# Side-chain swaps in a minibinder against the MGS-like domain of carbamoyl phosphate synthase

Target, the MGS-like domain of the carbamoyl phosphate synthase large chain from *Fusobacterium nucleatum* subsp. *nucleatum*: IKIKDYGRVLFTIDDKNKEAALNLAKGFSDVGFSILTTEGTGIYFEEYGLKVKKVGKIDNSDYSVLDAIQNGDVDIVINTTTKGKSSEKDGFRIRRKATEYGVICFTSLDTANALLRVIESMSFRVQTL

Starting binder, 89 residues: MAERFRSFSEFLESPEFQEVLAKFAEELRRRLKGLSDEELDALFESLEEAIRELLRESMGSDSPESREYVEELLEGIIFVVRRVRRRRQ

The site centres on a largely nonpolar helical face of the target, running from Asp110 to Met122. Strand residues Ile76, Ile104, Cys105 and Phe106 adjoin it, as do loops carrying Tyr6, Asp75, Thr107 and Phe124. The starting binder covers this surface mainly with helix 4, supported by helices 1 and 2.

All structures and effects described here are computed predictions, not measurements. Each step modifies the best design so far and is compared with it.

## Step 1: Glu72Met

Glu72Met makes the modelled interaction much weaker. In binder helix 4, Glu72 lies against target Phe106, and methionine touches Cys105 as well. However, the binder shifts: its Glu57 pairs with target Arg117, while helix 1 loses its contacts with Asp110 and Arg117. The extra nonpolar contact apparently cannot offset this rearrangement, and the swap is dropped.

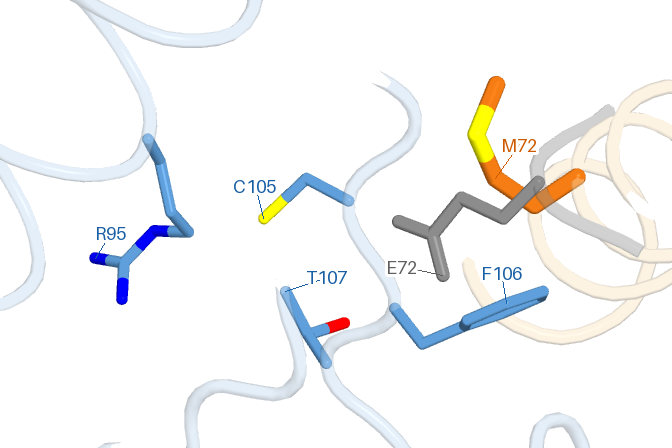
Glu72Met near target Cys105, Phe106 and Thr107, with the old side chain in gray, the new one in orange and target residues in blue. Here and below, any dashes link polar atoms that lie close in one sampled model; a bond that most other predictions lack is treated as absent in the text.

## Step 2: Arg87Lys

With Arg87Lys, predicted affinity is essentially unchanged. Near the end of helix 4, arginine rests on target Lys4, whereas lysine rests on Asp5. One long, positive side chain seems to serve about as well as the other, and Arg87 stays.

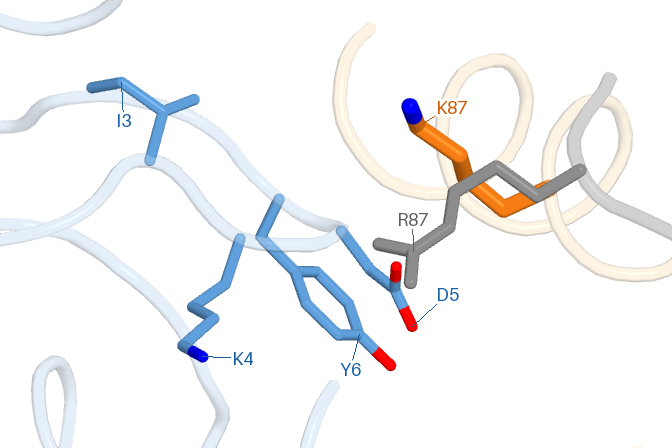
Arg87Lys beside target Lys4, Asp5 and Tyr6.

## Step 3: Glu68Pro + Tyr69Glu + Val80Asn

This helix 4 combination is predicted to bind far worse. Position 68 has no steady target contact as either residue. Tyr69 lies on target Ser108, but glutamate only grazes Thr111. Asn80 trades valine's contacts with target Tyr6 and Ile119 for Ile76 and Leu115, putting a polar amide among hydrocarbon side chains. That mismatch, the lost ring or a proline-distorted helix could each contribute. None of the swaps is kept.

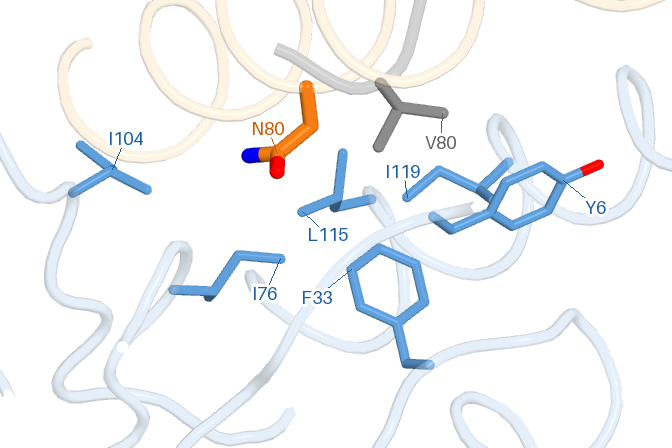
Val80Asn among target Tyr6, Ile76, Leu115 and Ile119.

## Step 4: Glu68Asp

Glu68Asp leaves the modelled interface about as it was. Neither acid makes a lasting contact with the target, so shortening the side chain probably has little to disturb. The binder retains Glu68.

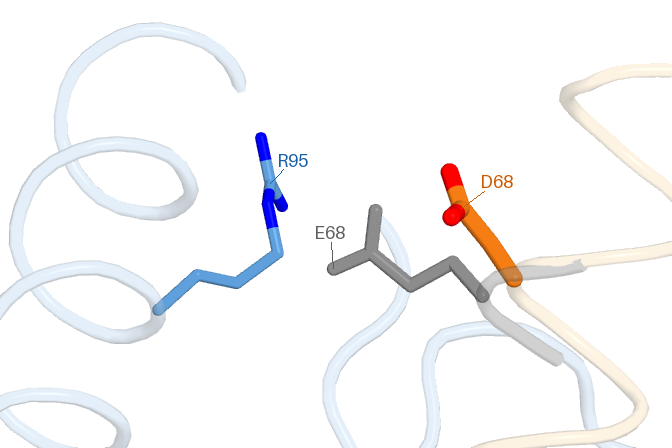
Glu68Asp shown with target Arg95.

## Step 5: Asp41Glu + Glu75Gln + Arg87Gln

Predicted affinity increases with these three swaps. Position 41, in helix 3, stays away from the target. Binder Gln75 touches target Ile104 as glutamate did, but without holding a charge against a nonpolar side chain. Gln87 replaces arginine's contact with target Lys4 by a hydrogen bond to the Asp5 backbone and packing against Tyr6. Either glutamine could explain the gain, and all three swaps are carried forward.

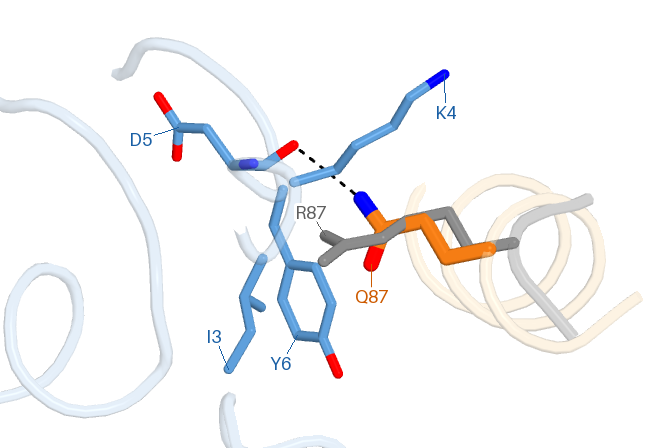
Arg87Gln alongside target Lys4, Asp5 and Tyr6.

## Step 6: Val84Pro

The modelled interface deteriorates sharply with Val84Pro. Valine in helix 4 contacts target Tyr6 and Phe124, while proline scarcely reaches Tyr6. The binder shifts, and its Arg83 loses a hydrogen bond to the Tyr6 backbone. Proline lacks the backbone NH that a helix needs, so distortion probably compounds the lost packing. Val84 remains.

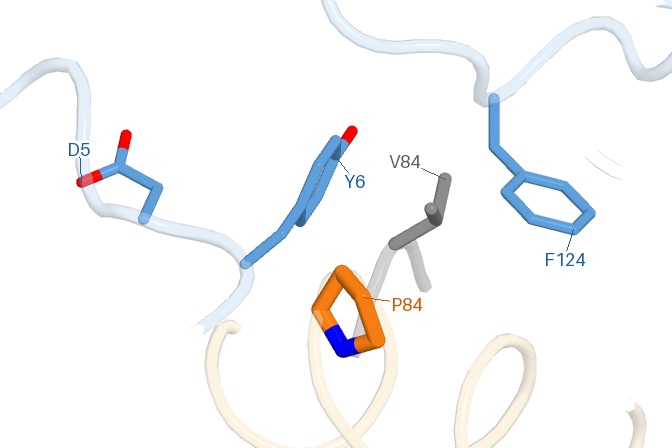
Val84Pro with target Asp5, Tyr6 and Phe124.

## Step 7: Arg29Asn + Leu73Phe + Phe79Val

Together, these swaps are expected to hurt badly. In helix 2, Asn29 touches target Arg125 but loses arginine's hydrogen bond to the Ser121 backbone. Phe73 keeps leucine's contacts with target Ala114 and Leu115 and adds Val118. Val79 reaches only Ile104, where phenylalanine also covered target Asp75 and Ile76. Lost coverage at 79 is a plausible cause, though not an isolated one, and the set is discarded.

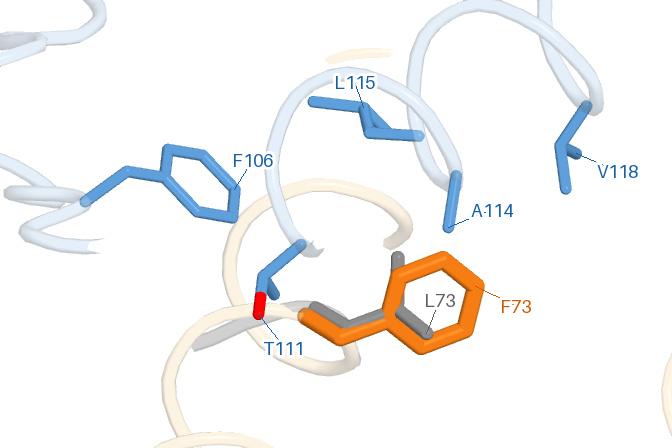
Leu73Phe facing target Ala114, Leu115 and Val118.

## Step 8: Phe79Arg

On its own, Phe79Arg weakens the modelled interaction. Arginine forms a salt bridge with target Asp75 and still touches Ile104, but gives up Ile76. Binder Arg29 also loses its bond to the target Ser121 backbone. The result suggests that an aromatic ring over the two isoleucines is worth more than an added charge pair, and Phe79 is retained.

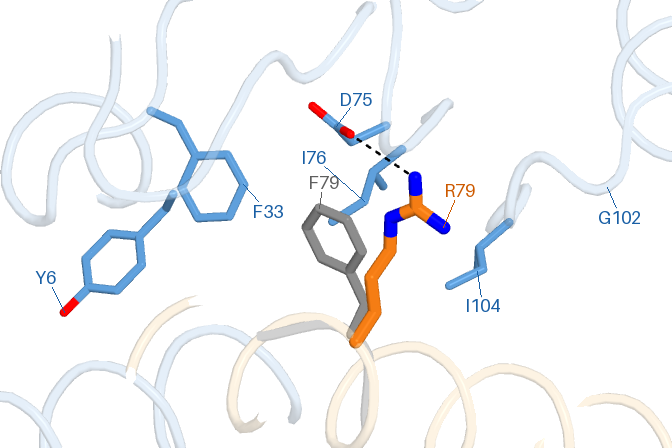
Phe79Arg near target Asp75, Ile76 and Ile104.

## Step 9: Glu72Gln

Glu72Gln is predicted to bind better. Glutamine keeps the contact with target Phe106, adds packing on Cys105, and hydrogen-bonds to the backbone of Cys105 and Thr107 and to the Thr107 side chain. Its amide can donate hydrogen bonds as well as accept them, which neither charged glutamate nor the methionine of step 1 can do. This likely explains the gain, and Gln72 joins the best design so far.

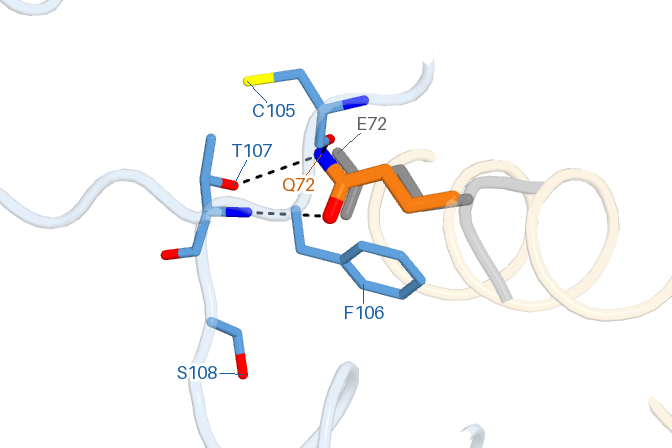
Glu72Gln beside target Cys105, Phe106 and Thr107.

## Step 10: Gln72Lys + Leu73Gln + Arg88His

Predicted affinity decreases steeply with this set, and the binder adopts a different pose. Lys72 bonds to the backbone of target Glu100, abandoning Cys105 through Thr107. Gln73 leaves target Ala114 and Leu115 for the backbone of Val103 and Cys105. His88 engages target Tyr6, Ser123 and Val126, where arginine only brushed Phe124. The new contacts apparently do not make up for the original ones, and the swaps are not adopted.

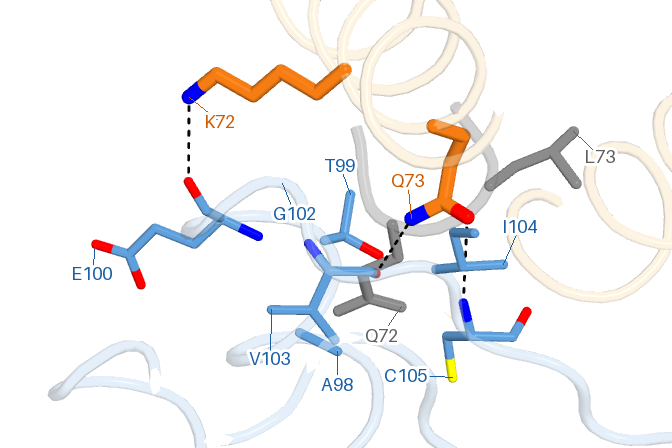
Gln72Lys and Leu73Gln near target Glu100, Val103 and Cys105, with the old binder laid onto the new pose.

## Step 11: Gln72Asp + Gly76Leu + Arg83His

This variant is predicted to bind far worse, and it cannot be placed reliably on the target. Its contacts are therefore unknown. Aspartate is shorter than Gln72 and lacks its hydrogen-bond donor, while histidine lacks the reach of Arg83 toward target Tyr6 and Asp75. Binder Gly76 sits just within touching distance of target Ile104, Phe106 and Leu115, so leucine may not fit. All three swaps are dropped.

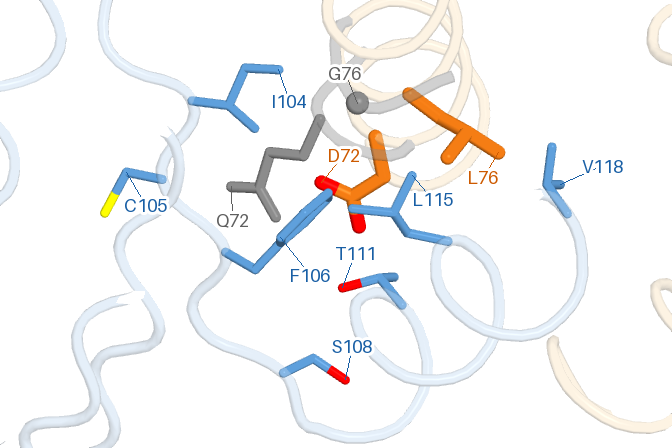
Gln72Asp and Gly76Leu with target Ile104, Cys105, Phe106 and Leu115.

## Step 12: Ser9Arg + Leu28Ala + Lys33Leu

The modelled interaction gets stronger with this combination. In helix 1, Arg9 replaces serine's hydrogen bond to target Asp110 with a salt bridge. In helix 2, Ala28 still touches target Met122 despite its smaller size, and binder position 33 makes no steady contact before or after. The charge pair is the most evident explanation, although it is not tested alone. The best design so far now includes all three swaps.

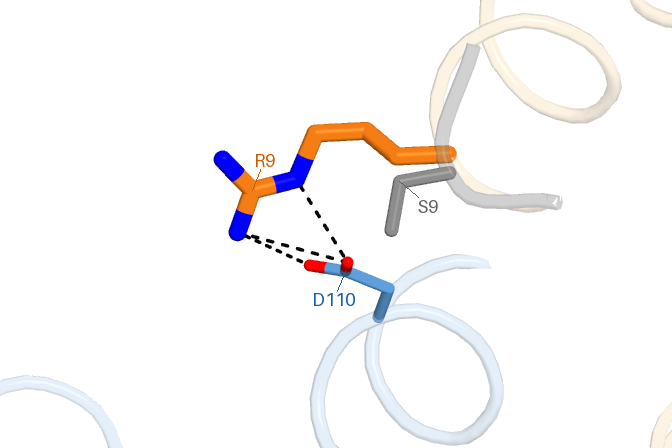
Ser9Arg opposite target Asp110.

## Step 13: Ala25Val + Ser66Asp + Phe79Arg

These swaps are expected to hurt severely, and no dependable pose emerges. Ala25 in helix 2 lies against target Ser121, where a branched valine could be crowded. Ser66 has no regular target contact to lose. Arg79 removes the ring from target Ile76 and Ile104, a change already unfavorable in step 8. The causes cannot be separated, and the variant is set aside.

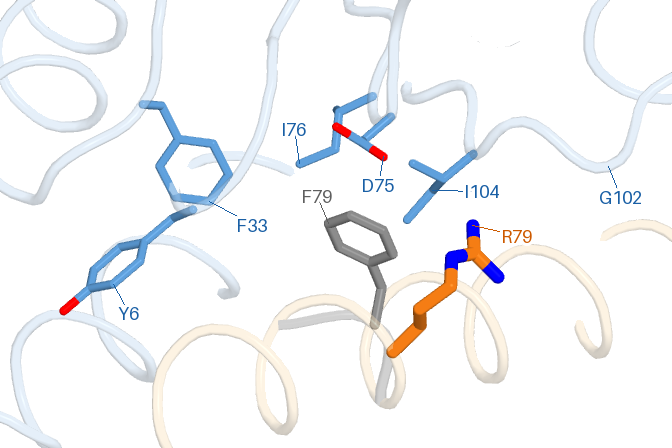
Phe79Arg shown with target Asp75, Ile76 and Ile104.

## Step 14: Arg83Lys

Arg83Lys makes little difference to predicted affinity. Lysine still lies against target Tyr6, but loses both the hydrogen bond to that residue's backbone and the salt bridge to Asp75. Binder Ala28 also slips off target Met122. Arginine's polar contacts thus seem less important than they look, although Arg83 stays in place.

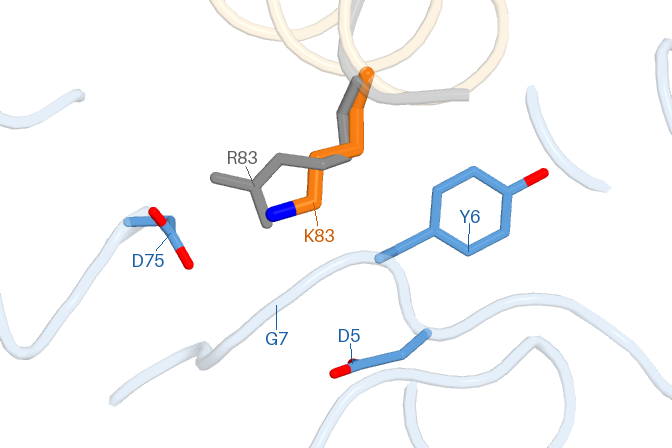
Arg83Lys near target Tyr6 and Asp75.

## Step 15: Ala25Val + Leu32Ile + Phe79Arg

The modelled interface deteriorates greatly with these swaps, and the binder shifts. Val25 moves from target Ser121 to Ala114, Arg117 and Val118. Ile32 reaches target Met122, whereas leucine had no steady partner in the best design so far. Arg79 exchanges phenylalanine's packing for a hydrogen bond to the target Gly102 backbone. Binder Arg9 and Leu12 both lose target Asp110, suggesting that the displacement costs more than the new contacts return. Nothing is carried forward.

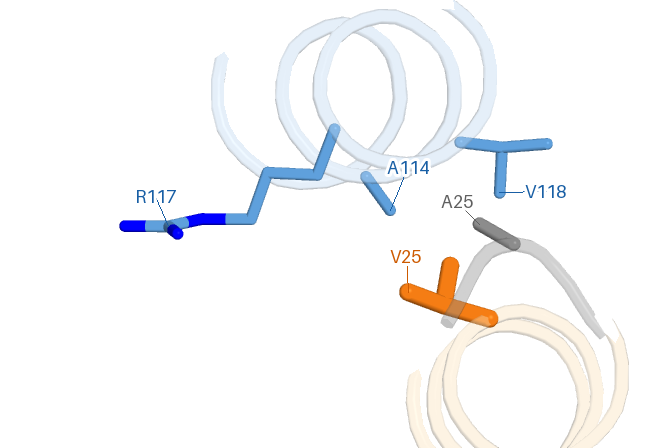
Ala25Val near target Ala114, Arg117 and Val118, with the old binder laid onto the new pose.

## Step 16: Arg9Tyr + Ile77Pro + Arg88Lys

Predicted affinity falls drastically here, and the model leaves the binder's position uncertain. Tyrosine cannot reproduce the salt bridge from Arg9 to target Asp110. Proline replaces Ile77, which rests on target Val118, and may also kink the middle of helix 4. Arg88 has no persistent contact, making its replacement the least likely cause. The set is rejected.

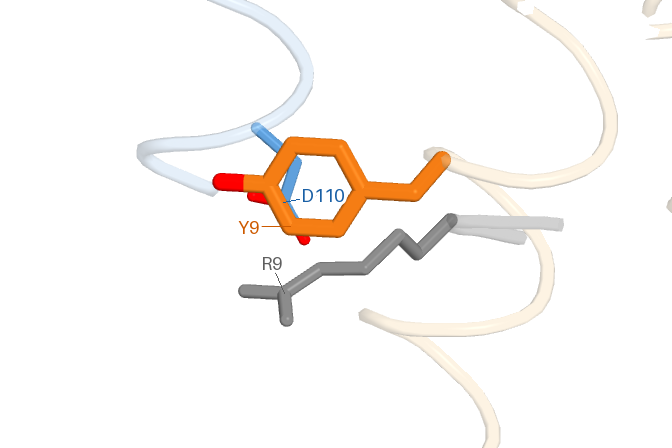
Arg9Tyr beside target Asp110, with the variant laid onto the earlier design's pose.

## Step 17: Arg9Ser + Leu73Met + Arg83Trp

This design is predicted to bind worse. Ser9 returns to a hydrogen bond with target Asp110, and Met73 touches Thr111 instead of Ala114 and Leu115. Trp83 keeps only the packing against target Tyr6, while binder Gln87 loses its bond to the Asp5 backbone. Since lysine shed the same polar contacts at 83 with little effect, the other changes or tryptophan's bulk are likelier causes. The swaps are not kept.

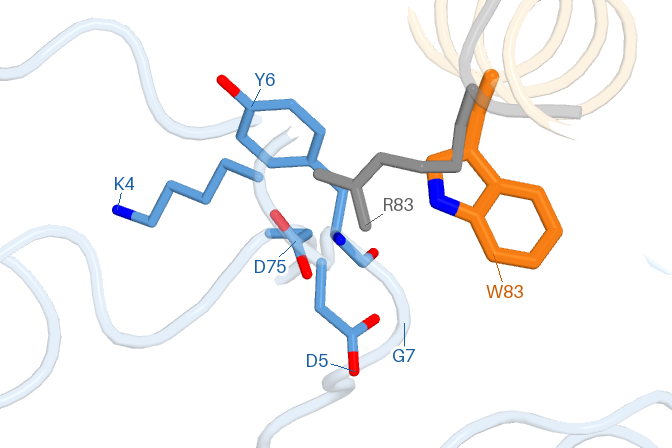
Arg83Trp among target Asp5, Tyr6 and Asp75.

## Step 18: Arg6Ser + Arg83Glu + Val84Ile

The modelled interaction holds roughly steady with this set. Binder position 6, in a loop, stays clear of the target. Glu83 retains only the packing on target Tyr6, and Ile84 touches Tyr6 and Met122 where valine touched Tyr6 and Phe124. Even a charge reversal at 83 is tolerated in this combination, consistent with step 14. The best design so far is unchanged.

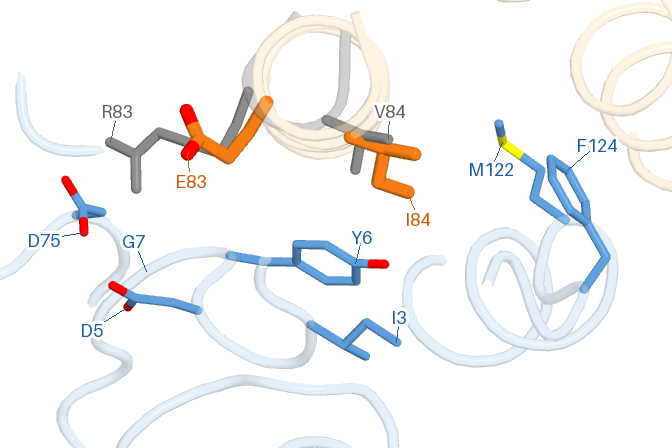
Arg83Glu and Val84Ile with target Tyr6, Asp75, Met122 and Phe124.

## Step 19: Phe79Arg

Applied alone to the updated binder, Phe79Arg makes the modelled interaction much weaker. Arginine hydrogen-bonds to the backbone of target Asp75 and Gly102 and touches Ile104, but again loses Ile76. Binder Gln72 also loses its packing on target Cys105 and its bond to the Thr107 backbone. This knock-on effect may explain why the penalty is larger than in step 8. Phe79 stays.

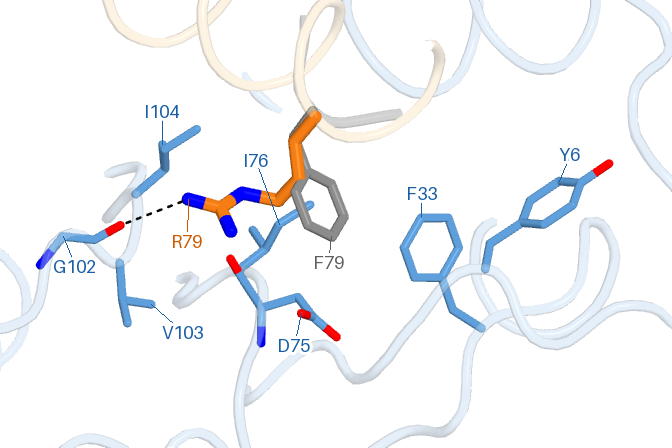
Phe79Arg near target Asp75, Ile76, Gly102 and Ile104.

## The final design

The best design overall is the one from step 12, carrying Ser9Arg + Leu28Ala + Lys33Leu + Asp41Glu + Glu72Gln + Glu75Gln + Arg87Gln. It is predicted to bind far better than the starting binder, and its interface is modelled with confidence.

Final sequence: MAERFRSFREFLESPEFQEVLAKFAEEARRRLLGLSDEELEALFESLEEAIRELLRESMGSDSPESREYVEQLLQGIIFVVRRVRRQRQ

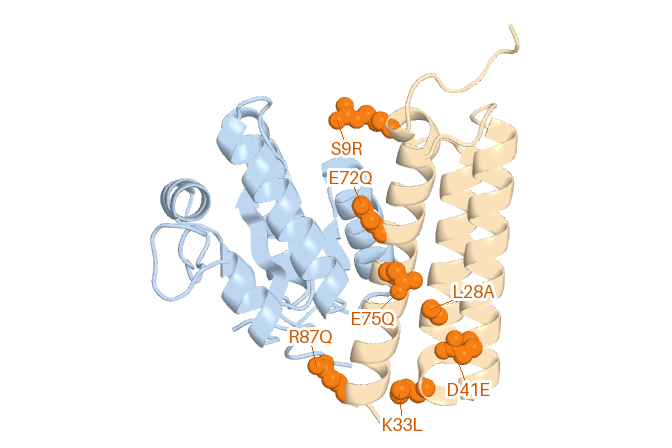
The whole final complex, with the target in pale blue, the binder in pale orange and the side chains that differ from the start as orange spheres.

## What the predictions favor against this target

The predictions favor an intact helix 4 with a nonpolar face. Binder Leu73, Ile77, Val80 and Val81 cover the target helix from Ala114 to Met122, and Val84 meets target Tyr6 and Phe124. Phe79 supplies a large ring over target Ile76 and Ile104. Binder Leu21, Ala25 and Ala28 extend the packing along target Val118, Ser121 and Met122.

Around this core, neutral amides appear useful. The clearest case is binder Gln72, which bonds to target Cys105 and Thr107 and improves the prediction on its own. Gln75 on target Ile104, Gln87 at the Asp5 backbone and a positive Arg9 opposite Asp110 also belong to favorable sets, though their individual shares are unknown. Binder position 83 tolerates lysine and, in combination, glutamate, both of which still lie against target Tyr6.

The predictions argue most directly against arginine at binder position 79, methionine at 72 and proline at 84. With less certainty, because the swaps come in groups, they also discourage prolines elsewhere in helix 4, polar residues at 73 or 80, and added bulk at 25 or 76. New contacts are a poor guide to predicted affinity when they displace the packing already in place.